The starting design was a nanobody modelled against a largely helical surface of an SLH domain-containing protein from Cytobacillus.

Target sequence: MKKLFLNMISIISFAPFITQVTQADVTNNLRKLKDYSWFNAYLQNEIYRNLIIHNVRVRNVIGEFNEKRFNHGSYQKKMDKKLNTVLLNEEIRTNV

Starting nanobody: QVQLQESGGGLVQAGGSLRLSCAASGNTSNIVTMGWYRQAPGKEREFVAAIFLLDSTSYADSVKGRFTISRDNAKNTVYLQMNSLKPEDTAVYYCASNLGTYWGQGTQVTVSS

A model of the two together, with the target as the first chain:
Amino acid sequence: MKKLFLNMISIISFAPFITQVTQADVTNNLRKLKDYSWFNAYLQNEIYRNLIIHNVRVRNVIGEFNEKRFNHGSYQKKMDKKLNTVLLNEEIRTNV
Amino acid sequence: QVQLQESGGGLVQAGGSLRLSCAASGNTSNIVTMGWYRQAPGKEREFVAAIFLLDSTSYADSVKGRFTISRDNAKNTVYLQMNSLKPEDTAVYYCASNLGTYWGQGTQVTVSS
């Protein structure tokens, strides 16, 4: 309990890109998006999957998506753009 | 495995244009993104442009408005149209897929003043 609480505080304090997205928001959106073929294609690629699972900035973007609009084609293009922008930025930051 | 083959590089005067092509072959159904990177002598490889599964695009700030990435899915080919070229654009241009899971061999672009 105390060790876990301190870890949570440390993560929040040093993650300036964490907004008001919860881990439950991320988990719910991941569960629903994995059934869409365009999103599942990212999960089949090792580099993208690793970022989606572990990277806090990528996960925050996913958690911000509005699940009520997931089946709308124009929104899917918007989500794809936002997801790829953060995936690209995070891969560039980590170097080759 | 995926193989990537760049073409279209060369020598061009400043203000000129070039069009690079990158043809993908092999197991191309696994490709999610295609993109271009470049590396000038003595510099780190830098991102140039990418095109994504649903055809959204992203560009480095240094090339926005001058370069256009496009794709021909029937040919499994991605293009980089480079306009208003500057000497600073001189580099080896690399095609890459899925954020560098696969790389081409590179094609030299030289922009003379």

Residues are numbered sequentially along each chain, not by an antibody scheme. In CDR1, Val32 and Thr33 met the target's Tyr48, with Val32 also against Ala41 and Tyr42. In CDR2, Leu54 lay against the target's Trp38, Gln76, Lys77 and Asp80. In CDR3, Leu99 sat among the target's Ile47, Tyr48, Leu87, Leu88 and Glu91.

All structures and binding effects here were predicted from computer models, not measured. Each variant was made from, and compared with, the incumbent, the best design so far.

## Position 55

Mutating aspartate 55 to glycine left predicted affinity about the same. The CDR2 aspartate had no steady target contact, and glycine only grazed the target's Asp80, so little seemed to be at stake. The starting design remained the incumbent.

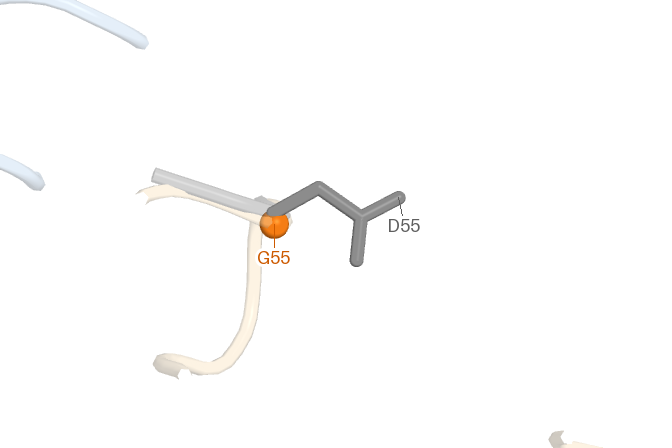
Aspartate 55 to glycine, with the old side chain gray and the new orange; target residues, blue in these close-ups, are too distant to be drawn. Each close-up shows one of several predicted models, with close polar atoms joined by dashes; some don't hold up in repeat predictions, and the text doesn't count them.

## Positions 54 and 57

For leucine 54 to alanine with threonine 57 to serine, the prediction was weaker binding. Leu54 had packed around the target's Trp38, and Thr57 had made a backbone hydrogen bond to the target's Lys81. The variant had no reliable pose. Lost packing was a plausible cause, though the mutations could not be judged separately. Both were dropped.

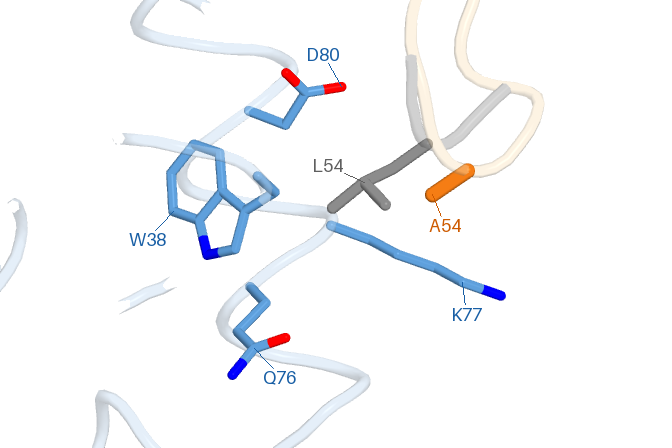
Leucine 54 to alanine, laid onto the earlier pose beside target Trp38, Gln76, Lys77 and Asp80.

## Position 58

With serine 58 to histidine, the target was predicted to be held more tightly. Serine had only brushed the target's Lys81 and Leu88, whereas histidine hydrogen-bonded to Asn84 and packed against Thr85 and Leu88. The ring's longer reach apparently outweighed some lost contacts at binder Leu54 and Ser56. This variant became the incumbent.

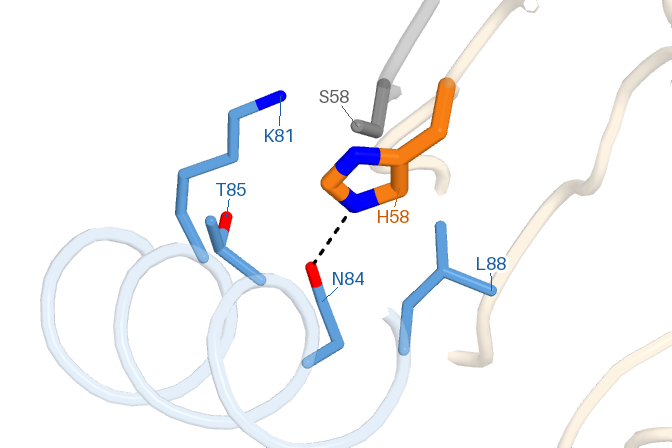
Serine 58 to histidine, with target Lys81, Asn84, Thr85 and Leu88.

## Position 98

Asparagine 98 to histidine was a downgrade to predicted binding. The CDR3 asparagine had rested on the target's Asn45 and Tyr48, but histidine kept only Asn45, and binder His58 lost its bond to the target's Asn84. The larger ring may have unsettled the fit, and it was not kept.

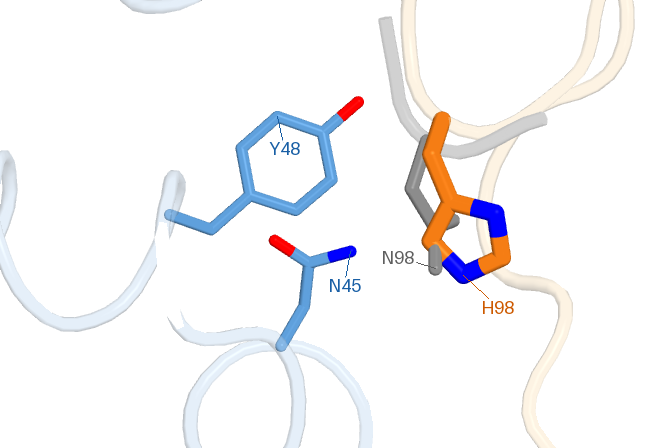
Asparagine 98 to histidine, with target Asn45 and Tyr48.

## Positions 32 and 98

Together, valine 32 to phenylalanine and asparagine 98 to aspartate greatly decreased predicted affinity. Both original residues had touched the target's Tyr48, and the variant could not be placed with confidence. Either a rigid ring or a new charge might have disturbed this patch. The incumbent stood.

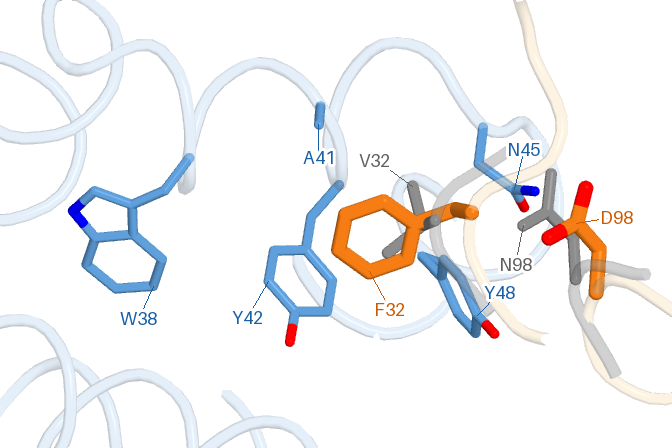
Valine 32 to phenylalanine and asparagine 98 to aspartate, with target Trp38, Ala41, Tyr42, Asn45 and Tyr48.

## Position 56

The call for serine 56 to leucine was a steep fall in computed binding. In the incumbent, serine hydrogen-bonded to the target's Lys81 and Asn84. Leucine adds bulk and has no hydroxyl, which may explain why no dependable pose emerged. Serine stayed.

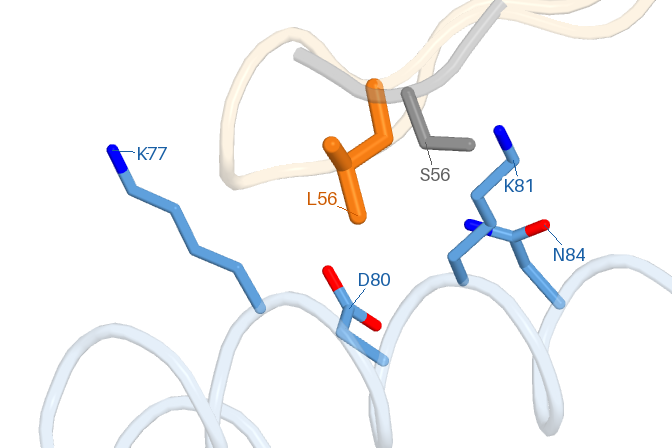
Serine 56 to leucine, with target Lys77, Asp80, Lys81 and Asn84.

## Position 54

After leucine 54 to valine, the expected grip on the target was far weaker. Leucine had packed against the target's Trp38 and Asp80, while the variant's placement was uncertain. Valine is shorter and branches nearer the backbone, so hydrophobic character alone seemed insufficient. Leucine was retained.

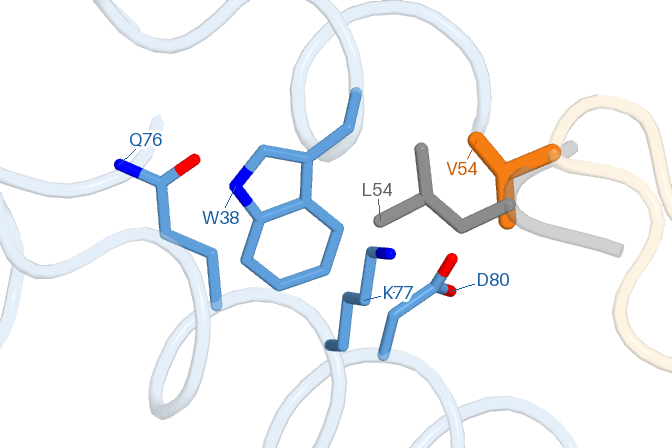
Leucine 54 to valine, with target Trp38, Gln76, Lys77 and Asp80.

## Position 32

Valine 32 to methionine counted as an upgrade to predicted binding. Methionine kept valine's contacts with the target's Ala41, Tyr42 and Tyr48 and also reached Asn45, while binder Thr33 gained packing on Tyr42. A long, flexible side chain could probably follow this surface more closely. The new incumbent carried Met32 and His58.

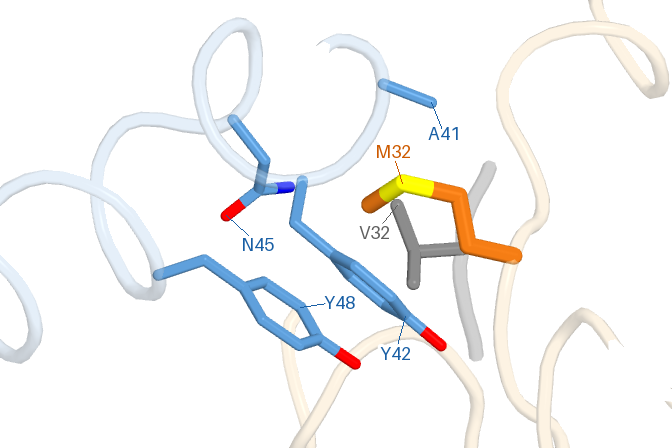
Valine 32 to methionine, with target Ala41, Tyr42, Asn45 and Tyr48.

## Positions 33 and 99

Combining threonine 33 to asparagine with leucine 99 to tyrosine sharply lowered predicted affinity. Asn33 still hydrogen-bonded to the target's Tyr48 but no longer packed on Tyr42. Tyr99 gained hydrogen bonds to the target's Asn84 and gave up Ile47, and binder Leu53 lost its backbone bond to Tyr42. The new bonds apparently did not repay these losses. Neither mutation was tested alone or kept.

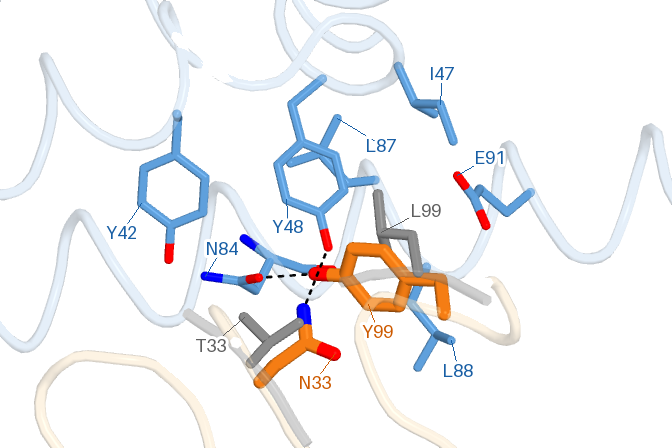
Leucine 99 to tyrosine and threonine 33 to asparagine, with target Tyr42, Ile47, Tyr48, Asn84, Leu87, Leu88 and Glu91.

## Positions 58 and 100

For histidine 58 to serine with glycine 100 to leucine, computed binding was up by a wide margin. His58 had by then been only skimming the target, as did the restored serine. Gly100 had no steady contact, but leucine packed against the target's Leu6 and Glu91.

The binder's framework also engaged the target's N-terminal loop, with Glu44 on Phe5, Glu46 hydrogen-bonded to Asn7, and Phe47 on Ile9. Leu100 may have helped recruit this mostly hydrophobic stretch, although its effect was not isolated. The incumbent now carried Met32 and Leu100, with serine back at 58.

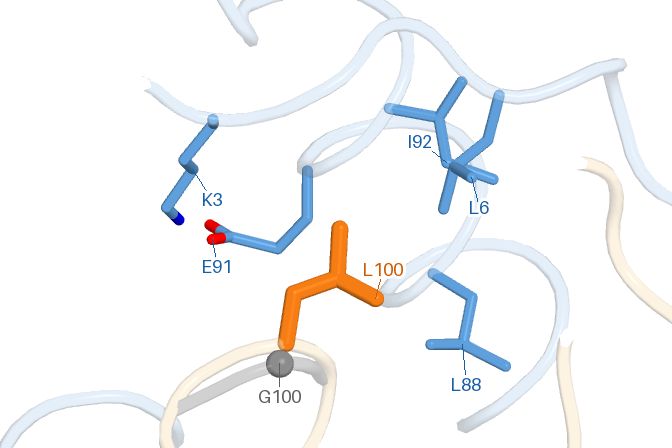
Glycine 100 to leucine, with the old binder laid onto the new pose near target Lys3, Leu6, Leu88, Glu91 and Ile92.

## Positions 50 and 54

With alanine 50 to arginine and leucine 54 to methionine, the target was predicted to be held much more weakly. Alanine had lightly touched the target's Leu88, arginine found no steady partner, and methionine reproduced leucine's contacts. Elsewhere, the binder lost Thr33's bond to the target's Tyr48 and framework contacts with Phe5 and Asn7. The local contacts did not show which mutation was responsible, and both were discarded.

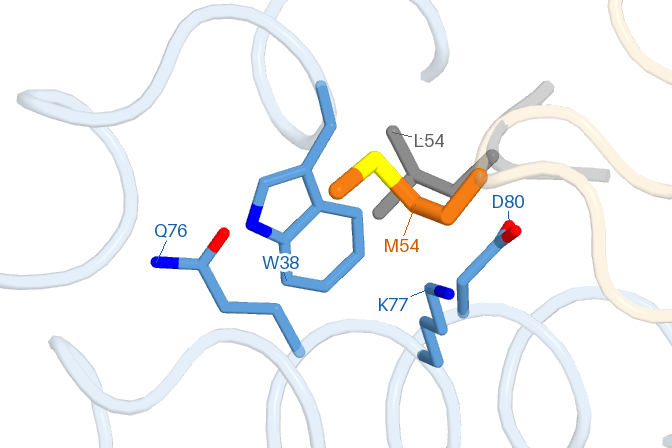
Leucine 54 to methionine, with target Trp38, Gln76, Lys77 and Asp80.

## Position 98

On this incumbent, asparagine 98 to histidine was a large downgrade to modelled binding. Both residues packed on the target's Tyr48, but framework contacts with the target's Phe5, Asn7 and Ile9 disappeared. As before, the ring seemed to disturb distant parts of the interface. Asparagine stayed.

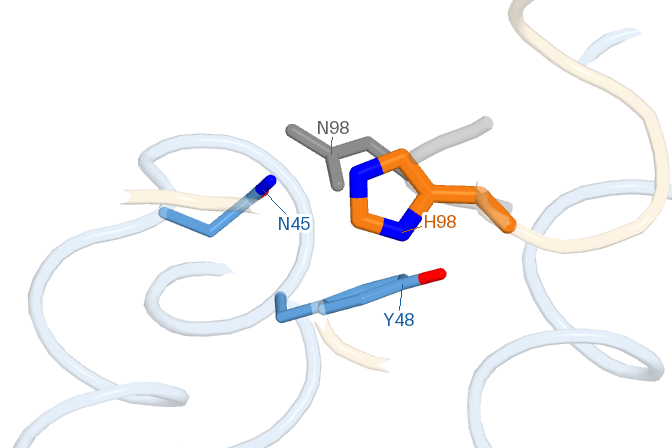
Asparagine 98 to histidine, with target Asn45 and Tyr48.

## Position 58

Changing serine 58 to threonine made little difference to predicted affinity. Both only brushed the target's Ile9, Lys81 and Thr85, so the extra methyl group seemed to add nothing. A hydrogen bond to the target's Asn7 passed from binder Glu46 to the backbone of Phe47. The incumbent was unchanged.

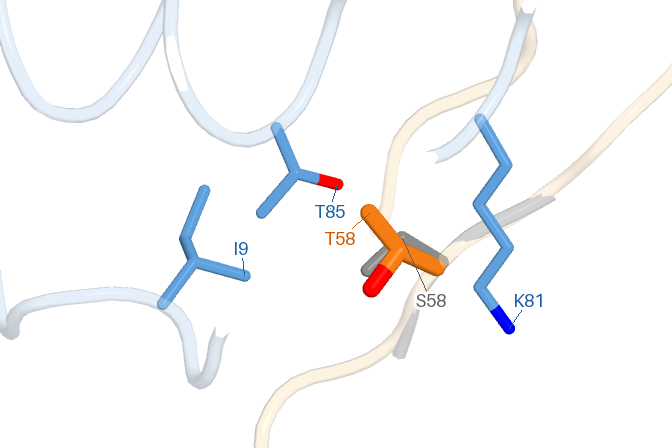
Serine 58 to threonine, with target Ile9, Lys81 and Thr85.

## Position 99

The forecast for leucine 99 to arginine was much weaker binding. Arginine formed a salt bridge with the target's Glu91 but gave up leucine's packing on Leu87 and Leu88, and framework contacts with the target's Phe5 and Asn7 were lost. As with tyrosine, new polar bonds seemed a poor exchange for leucine's compact, nonpolar fit. Leucine was kept.

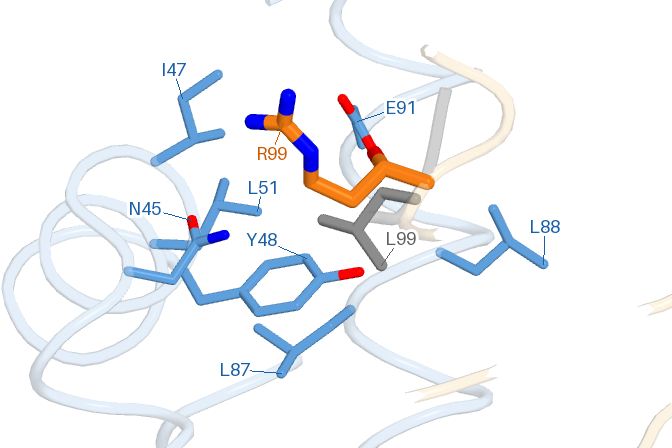
Leucine 99 to arginine, with target Asn45, Ile47, Tyr48, Leu51, Leu87, Leu88 and Glu91.

## Positions 30 and 98

Given asparagine 30 to proline and asparagine 98 to histidine, the modelled hold on the target was far looser. The pose shifted. Pro30 met the target's Ala41 and Gln44, where asparagine had no steady contact, and His98 left Tyr48 for Asn84 and Leu88. Binder Met32 lost the target's Ala41, Tyr42 and Asn45. Histidine alone had already fared badly, so proline's share was unclear. Neither was adopted.

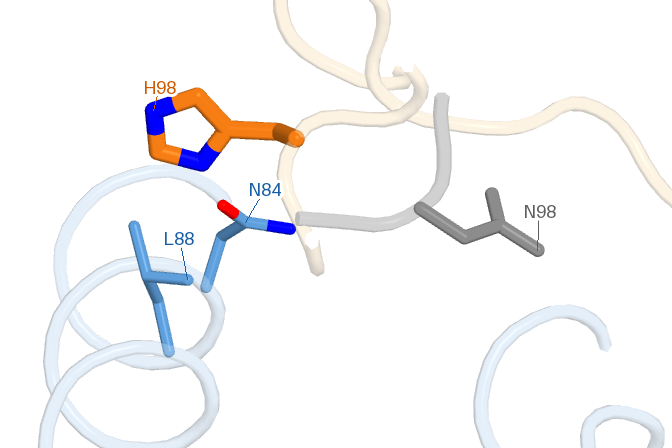
Asparagine 98 to histidine, with the old binder laid onto the new pose near target Asn84 and Leu88.

## Position 54

Leucine 54 to phenylalanine was a severe downgrade to predicted binding. Leucine had fitted among the target's Trp38, Gln76, Lys77 and Asp80, but the variant yielded no trustworthy pose. Since smaller valine had also fared poorly, the site seemed to select for shape. The incumbent held.

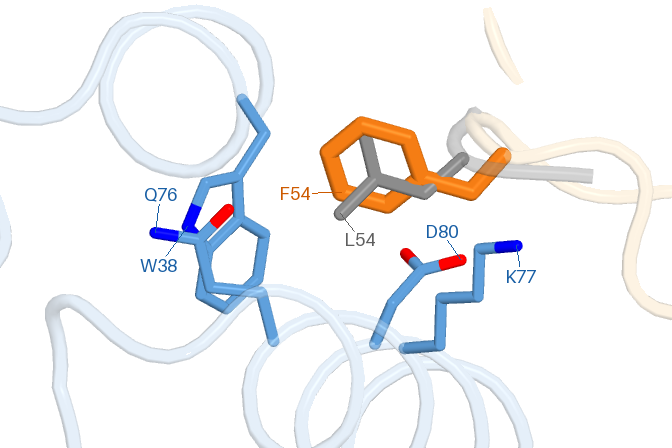
Leucine 54 to phenylalanine, with target Trp38, Gln76, Lys77 and Asp80.

## Position 54

Mutating leucine 54 to glycine greatly decreased predicted affinity, again leaving the pose unresolved. Glycine removed the side chain that had packed against the target's Trp38 and may also have made CDR2 more flexible. It was not carried forward.

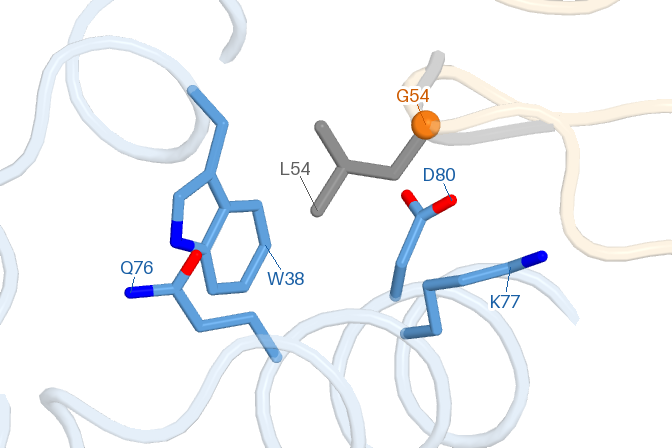
Leucine 54 to glycine, laid onto the earlier pose beside target Trp38, Gln76, Lys77 and Asp80.

## The resulting design

The best design differed from the start by valine 32 to methionine and glycine 100 to leucine. It had a confidently modelled interface and far stronger predicted binding.

Final nanobody: QVQLQESGGGLVQAGGSLRLSCAASGNTSNIMTMGWYRQAPGKEREFVAAIFLLDSTSYADSVKGRFTISRDNAKNTVYLQMNSLKPEDTAVYYCASNLLTYWGQGTQVTVSS

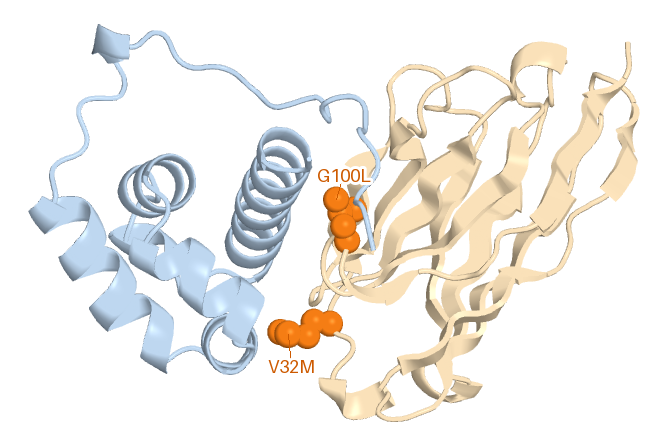
The final complex, with the target pale blue, the binder pale orange and the side chains that differ from the start as orange spheres.

## What this target wants

The predictions favored well-fitted nonpolar side chains at four binder positions. These were a flexible methionine at 32 against the target's Ala41, Tyr42, Asn45 and Tyr48, leucine at 54 beside Trp38, leucine at 99 among Tyr48, Leu87 and Leu88, and probably leucine at 100 against Leu6. They also favored keeping binder framework residues 44 to 47 against the target's N-terminal loop.

Small polar residues suited the positions in between, with binder Thr33 bonding to the target's Tyr48, Asn98 resting on that same ring, and Ser56 bonding to Asp80 and Lys81. Positions 55 and 58 were more forgiving.

The models argued against replacing Leu54 or Asn98, putting leucine at 56, or trading Leu99 for a larger polar residue. A new hydrogen bond or salt bridge did not improve predicted binding when the wider fit was lost.